# A Nanobody at the Surface of an Antitoxin

Target, an antitoxin: MEKLTERIVIDPKVMHGKPVIMGTRVPVEIVLGSLAGGMEVKEVCNEYGLKREDVLAAIDYATKIISNEDVILLNA

Starting nanobody: QVQLVESGGGLVQAGGSLRLSCAVSGRTSSLSVVGWFRQAPGKEREFVAGINLRDGSTYVADSAKGRFTISRDNAKNSVYLQMDSLKPEDTALYYCAAIHKHLNGDPDEADLYFYWGQGTQVTVSS

In silico complex, binder last:
């Protein structure tokens, strides 16, 4: 297990090594994808057994990734 | 919450058939693939078959090809594994599992399945 940011970790044995919420098997992708799909923070928490802080940590992780990357073209 | 409940396991003679059912409940629109895995004592969990819930495409492991068929009934929110020509080596605990729609990956990778059932035992006697 390796801590990437606050409350976000990776472990090769968990969810194919995807970044997950610490103490859970919930990938950051599911949290962010669910919010982007129209779920409210409280709804995401209830659906996946997360705290508000966990959802905010997922957003913070993505923000830090974006802050350290150049703009990429979305043409795949 | 998504829940997966397997049924239909049991004891069967070699050459016989069983049909496993996976009842899917909760926020089923969150799922992209429903699959079956099996685990025999002392072995790693093995992909058996999967079905894409959007387009109906199926995936069957080589060990099961020609003998097992996966299908779905959208009206009942159920996925079925028809197992024919059963062999003693098919003896295992069979799990229903599902991939979350926001995850990408190959349907035969157990690590990508977010939701898992409790399993149903299949025992094939010689």
């Amino acid at each position: 297990m390796e801590k990437l940011t606050e409350r976000i970790v990776i472990d090769p044995k968990v969810m194919h090594g995807k970044p997950v919420i610490m103490g859970t098997r919930v990938p950051v992708e599911i949290v962010l994808g669910s919010l982007a799909g129209g779920m409210e923070v409280k709804e995401v928490c209830n659906e996946y057994g997360l705290k508000r802080e966990d959802v905010l940590a997922a957003i913070d992780y993505a923000t830090k990734i974006i802050s350290n990357e150049d703009v990429i073209l979305l043409n795949a | 919450q998504v829940q997966l409940v397997e049924s239909g396991g049991g004891l069967v003679q070699a050459g016989g058939s069983l049909r496993l059912s996976c009842a899917v409940s909760g926020r089923t629109s969150s799922l992209s693939v429903v699959g079956w895995f099996r685990q025999a004592p002392g072995k790693e969990r093995e992909f058996v078959a999967g079905i894409n819930l959007r387009d109906g495409s199926t995936y069957v492991a080589d060990s099961a090809k020609g003998r097992f068929t996966i299908s779905r009934d959208n009206a009942k929110n159920s996925v079925y594994l028809q197992m024919d020509s059963l062999k003693p080596e098919d003896t295992a605990l069979y799990y229903c599992a599902a991939i979350h729609k926001h995850l990408n990956g190959d349907p035969d990778e157990a690590d990508l399945y977010f939701y898992w059932g409790q399993g149903t035992q299949v025992t094939v006697s010689s």

The target site comprised helical residues E29, I30, G33, S34, E43, E47 and Y48, and loop residues M15, H16, K18, R25, V26, P27 and M39. The nanobody met it with R27 in CDR1 and the CDR3 stretch from H100 to Y115. Positions are numbered sequentially along each chain, without an antibody scheme.

All structures and binding effects here were computed, not measured. Each design was made by editing the reference, the best nanobody so far.

## 1. Position 103

Relative to the reference, L to F at position 103 was predicted to bind worse. The leucine had rested against target K18, P27, E29 and I30. The new complex could not be modelled reliably, leaving the loss unexplained, and the starting design remained the reference.

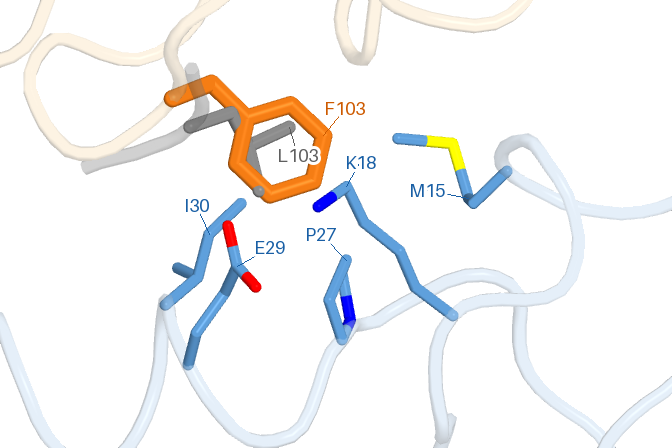
L to F at position 103 near target P27 and I30, with the old side chain gray, the new one orange and target residues blue. Only one of the repeated predictions is pictured each time, with dashes for its possible hydrogen bonds; the discussion ignores those that don't recur across predictions.

## 2. Positions 111 and 113

This design combined D to S at position 111 with Y to S at position 113, and predicted binding was diminished. Binder D111 had touched target H16, while Y113 had formed a backbone hydrogen bond to target R25. No dependable pose emerged, and neither edit could be blamed alone. Both were dropped.

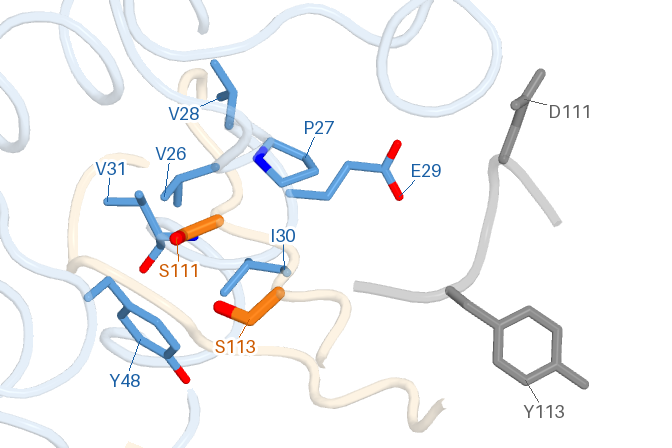
D to S at position 111 and Y to S at position 113, laid onto the earlier pose, with target V26 to V31 and Y48.

## 3. Position 115

The edit Y to F at position 115 brought essentially no change in computed binding. The tyrosine had only grazed target Y48, and the phenylalanine held no persistent contact, suggesting that the hydroxyl contributed little. The reference kept Y115.

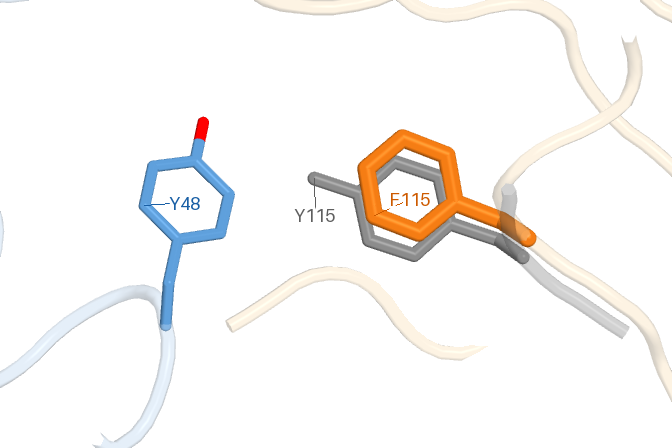
Y to F at position 115, with target Y48.

## 4. Position 112

Where L to F at position 112 was made, predicted affinity climbed. The leucine had lain against target H16, and the phenylalanine kept that contact while also reaching K18. Its broader, flat ring plausibly covered more of the histidine and the lysine's hydrocarbon stem. This design became the reference.

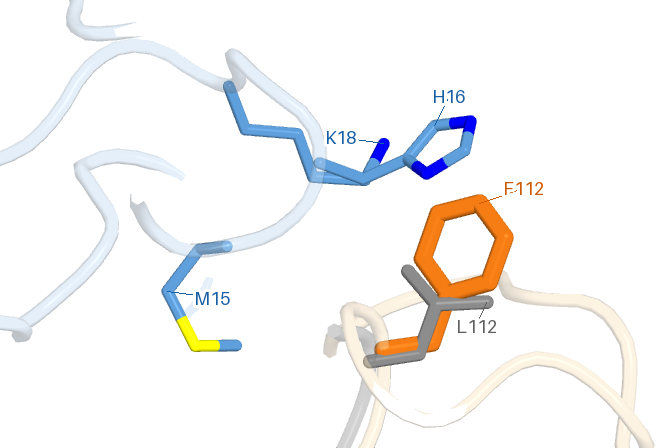
L to F at position 112, with target M15, H16 and K18.

## 5. Positions 100 and 111

Against the new reference, H to L at position 100 with D to L at position 111 was expected to bind worse. Binder H100 had contacted target I30 and Y48, hydrogen bonding to the latter, and D111 had met H16. Leucine's side chain cannot supply that bond, a possible cost, but the edits were paired and the pose uncertain. Neither was kept.

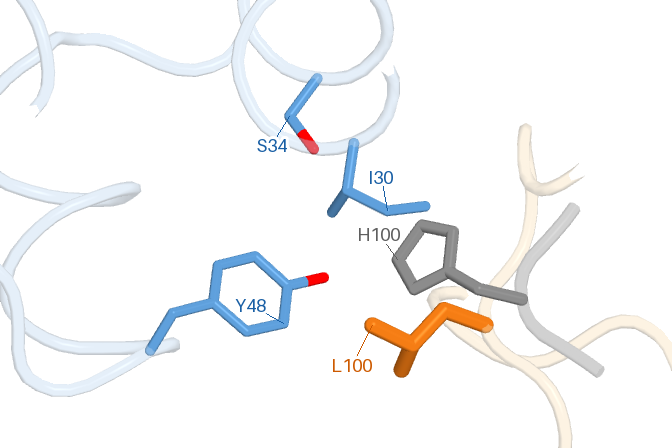
H to L at position 100, with target I30, S34 and Y48.

## 6. Position 114

Here F to W at position 114 was examined, and modelled binding was greatly diminished. The phenylalanine had nestled among target M15, V26, P27, I30 and Y48, its backbone hydrogen bonded to R25. The design gave no trustworthy pose, perhaps because this largely hydrophobic pocket could not accommodate the larger indole. F114 stayed.

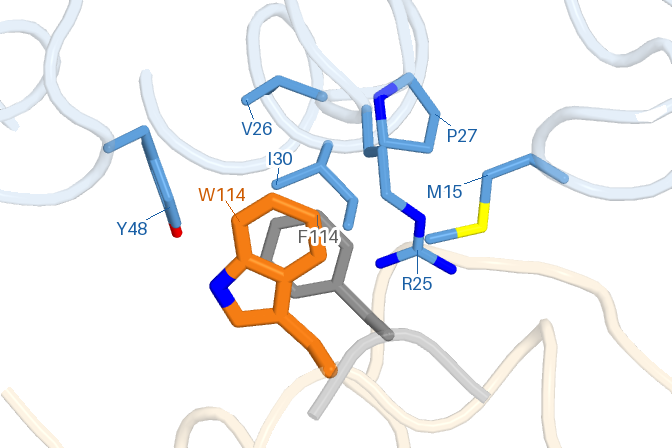
F to W at position 114, with target M15, R25, V26, P27, I30 and Y48.

## 7. Position 111

The edit D to Y at position 111 was a predicted regression from the reference. Aspartate had sat against target H16, whereas the tyrosine design could not be placed with confidence. A bulky side chain may have fitted poorly there, and the edit was discarded.

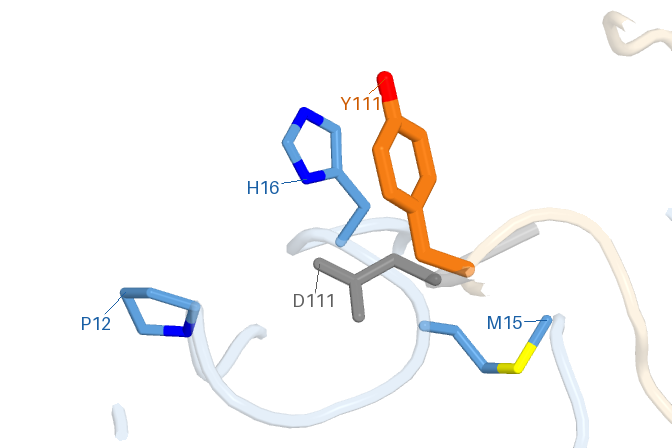
D to Y at position 111, with target P12, M15 and H16.

## 8. Position 103

With L to D at position 103, computed affinity slipped, and the reference stood. No reliable pose was found. In the leucine's place, a carboxylate would have faced nonpolar target P27 and I30 and the like charge of E29, probably an unfavorable setting.

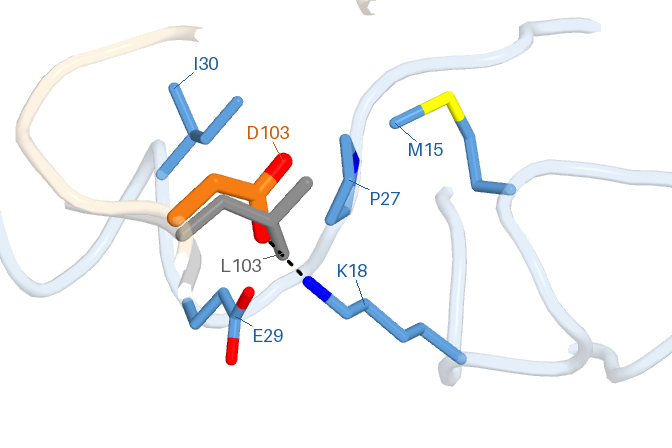
L to D at position 103, with target K18, P27, E29 and I30.

## 9. Position 113

Compared with the reference, Y to G at position 113 was predicted to bind far worse. The tyrosine had engaged target R25 only through a backbone hydrogen bond, which glycine could also make, so the contacts did not explain the loss. The new pose was uncertain. The ring may have helped hold CDR3 in shape, where glycine would loosen it. Y113 was retained.

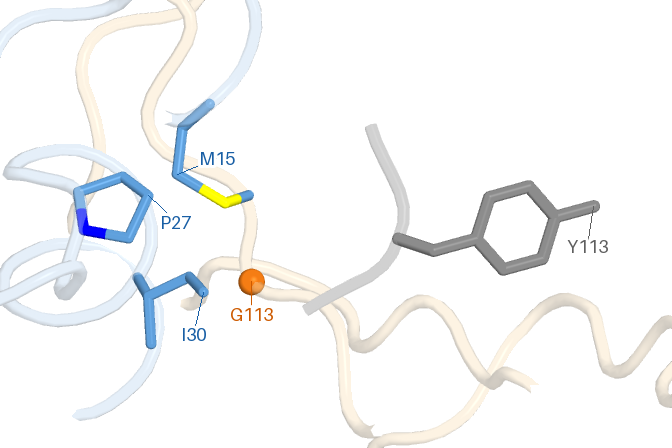
Y to G at position 113, laid onto the earlier pose, with target M15, P27 and I30.

## 10. Positions 27 and 113

This design paired R to V at position 27 with Y to D at position 113, and expected binding was sharply diminished. Binder R27 had leaned on target M39 and formed a salt bridge with E47, an ion pair unavailable to valine. Replacing Y113 may also have unsettled the backbone bond to target R25. The pose was unresolved and the effects inseparable, and neither edit survived.

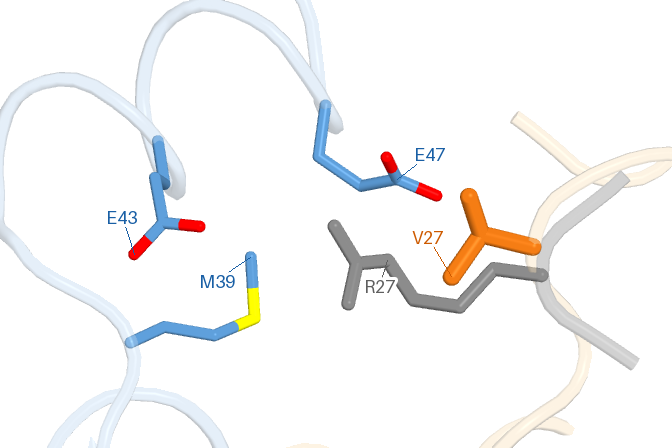
R to V at position 27, laid onto the earlier pose, with target M39, E43 and E47.

## 11. Positions 103 and 115

Together, L to R at position 103 and Y to L at position 115 marked a large computed regression, and both were dropped. The binder could not be positioned reliably. Since Y115 had merely brushed target Y48, a charge beside target P27 and I30 seemed the likelier cause, although this design did not isolate it.

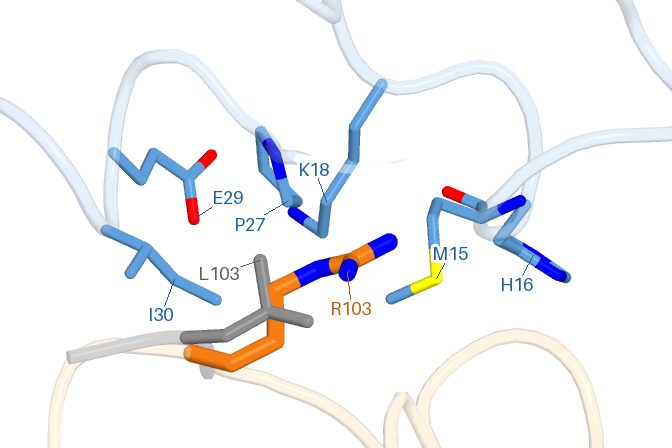
L to R at position 103, laid onto the earlier pose, with target K18, P27, E29 and I30.

## 12. Position 103

Where L to K at position 103 was made, predicted affinity fell steeply. Lysine might have paired with target E29, but the leucine's neighbors also included positive K18 and nonpolar P27 and I30, and no convincing pose appeared. With charges of both signs faring poorly, this patch appeared to prefer a hydrophobic partner. The reference was unchanged.

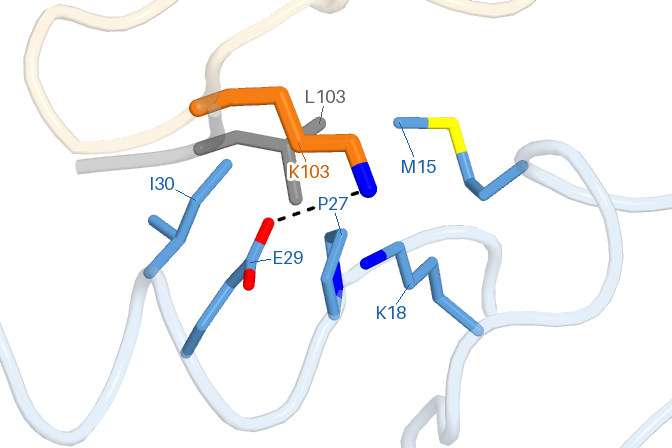
L to K at position 103, with target K18, P27, E29 and I30.

## 13. Positions 111 and 115

Relative to the reference, D to S at position 111 with Y to F at position 115 was predicted to bind better. Where aspartate had simply touched target H16, serine added hydrogen bonding to it, including a backbone-to-backbone link. F115 showed no lasting contact in place of the tyrosine's faint one with target Y48.

The small, polar serine may have let the loops settle closer. It was the likelier contributor, since the edit at 115 alone had been neutral in design 3, albeit in an earlier background. Both edits joined F112 in the reference.

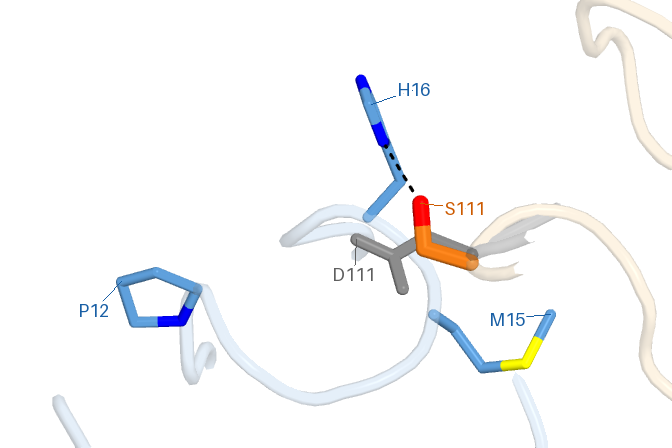
D to S at position 111, with target P12, M15 and H16.

## 14. Position 103

Here L to F at position 103 was examined again, and modelled binding was enhanced. The ring kept the leucine's contacts with target K18, P27, E29 and I30 and extended to M15, although binder F112 lost touch with K18. Wider hydrophobic coverage probably outweighed that loss.

The same edit had been unfavorable in design 1, so its value apparently depended on the intervening edits at 111, 112 or 115. This design became the reference.

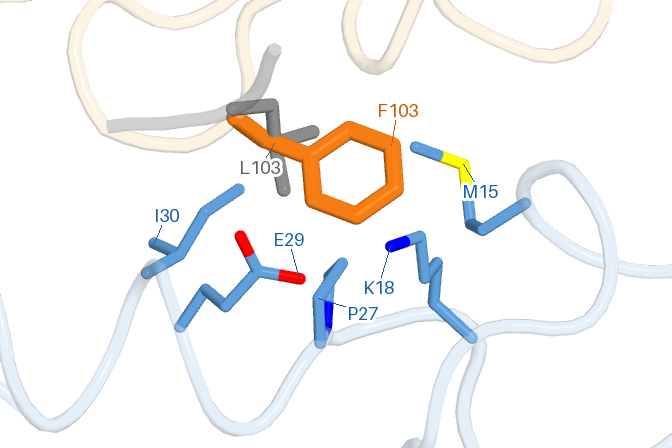
L to F at position 103, with target M15, K18, P27, E29 and I30.

## 15. Position 112

The edit F to H at position 112 was a large predicted regression. Both rings lay against target H16, so the contacts alone did not account for it. The smaller, more polar imidazole may have paid more to shed water while offering less hydrophobic surface. F112 stayed.

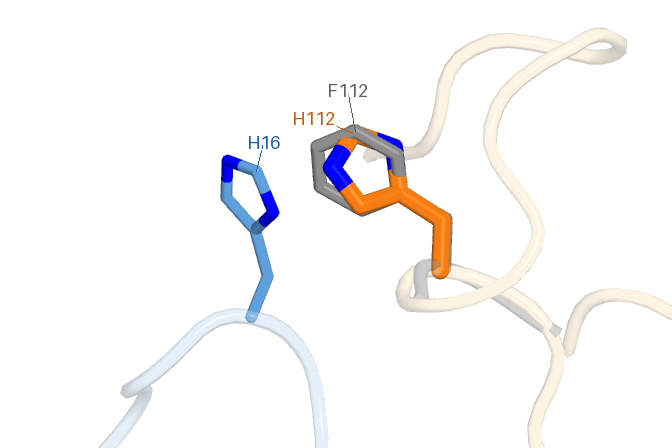
F to H at position 112, with target H16.

## 16. Positions 103 and 114

With F to L at position 103 and F to Y at position 114, computed affinity dropped sharply. Leucine gave up target M15, while binder F112 regained K18. Y114 preserved the phenylalanine's pocket contacts and its backbone bond to target R25.

Undoing design 14 presumably explained part of the loss. A hydroxyl in the mostly nonpolar pocket may have added to it, though the contacts showed no such penalty. Neither edit was adopted.

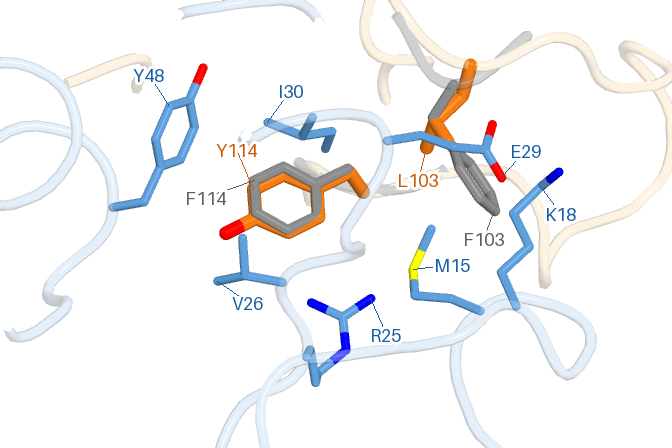
F to Y at position 114 and F to L at position 103, with target M15, K18, R25, I30 and Y48.

## 17. Position 100

Against the reference, H to T at position 100 was expected to bind far worse. Histidine had supplied both a ring against target I30 and Y48 and a hydrogen bond to Y48. Threonine, though polar, was perhaps too short to do the same, and its complex remained ill defined. H100 was retained.

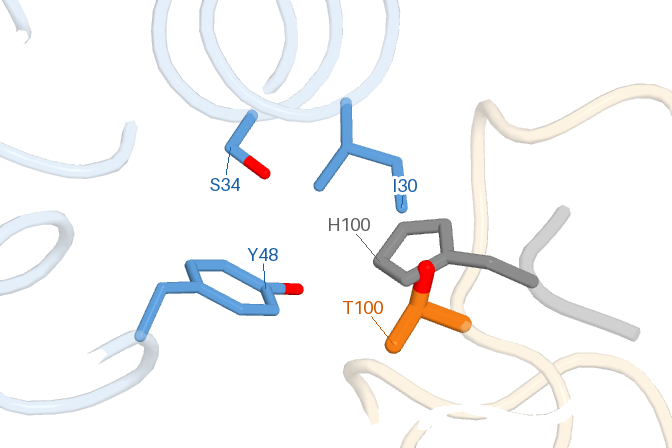
H to T at position 100, with target I30, S34 and Y48.

## 18. Position 112

This design carried F to W at position 112, and predicted binding was greatly diminished. Phenylalanine had rested on target H16, but tryptophan yielded no credible pose and was not kept. Alongside the leucine and histidine results, this suggested a preference for a nonpolar ring of moderate size.

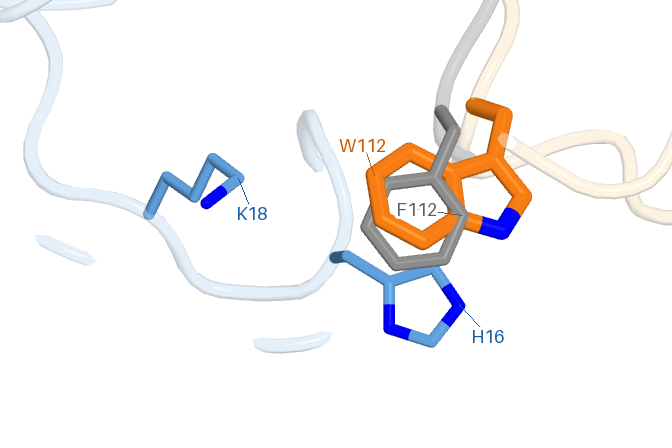
F to W at position 112, with target H16 and K18.

## What the target wanted

The best design overall was design 14: QVQLVESGGGLVQAGGSLRLSCAVSGRTSSLSVVGWFRQAPGKEREFVAGINLRDGSTYVADSAKGRFTISRDNAKNSVYLQMDSLKPEDTALYYCAAIHKHFNGDPDEASFYFFWGQGTQVTVSS

It carried L to F at position 103, D to S at position 111, L to F at position 112 and Y to F at position 115, and was predicted to bind far better than the start. Its confidently modelled interface also showed binder F115 against target Y48, a contact not steady earlier, and a backbone hydrogen bond from binder Q1 to target E47.

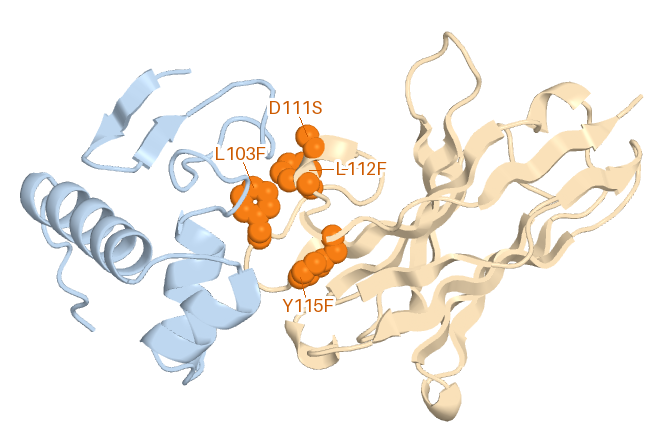
The final complex, with the target pale blue, the binder pale orange and side chains that differ from the start as orange spheres.

The predictions favored a hydrophobic center built from binder phenylalanines: F114 in the pocket lined by target M15, V26, P27, I30 and Y48, F112 against H16, and F103 over P27 and I30, the last only once the other edits were present. Around it they favored a small, polar S111 beside target H16, the hydrogen-bonding ring of H100 at Y48, and Y113, possibly as a support for the loop. Binder R27 complemented the target's acidic E43 and E47, though it was never edited alone, and position 115 accepted either Y or F.

The predictions disfavored charge at 103, tryptophan at 112 or 114, histidine at 112, tyrosine at 111 and probably at 114, glycine at 113, and loss of the histidine at 100.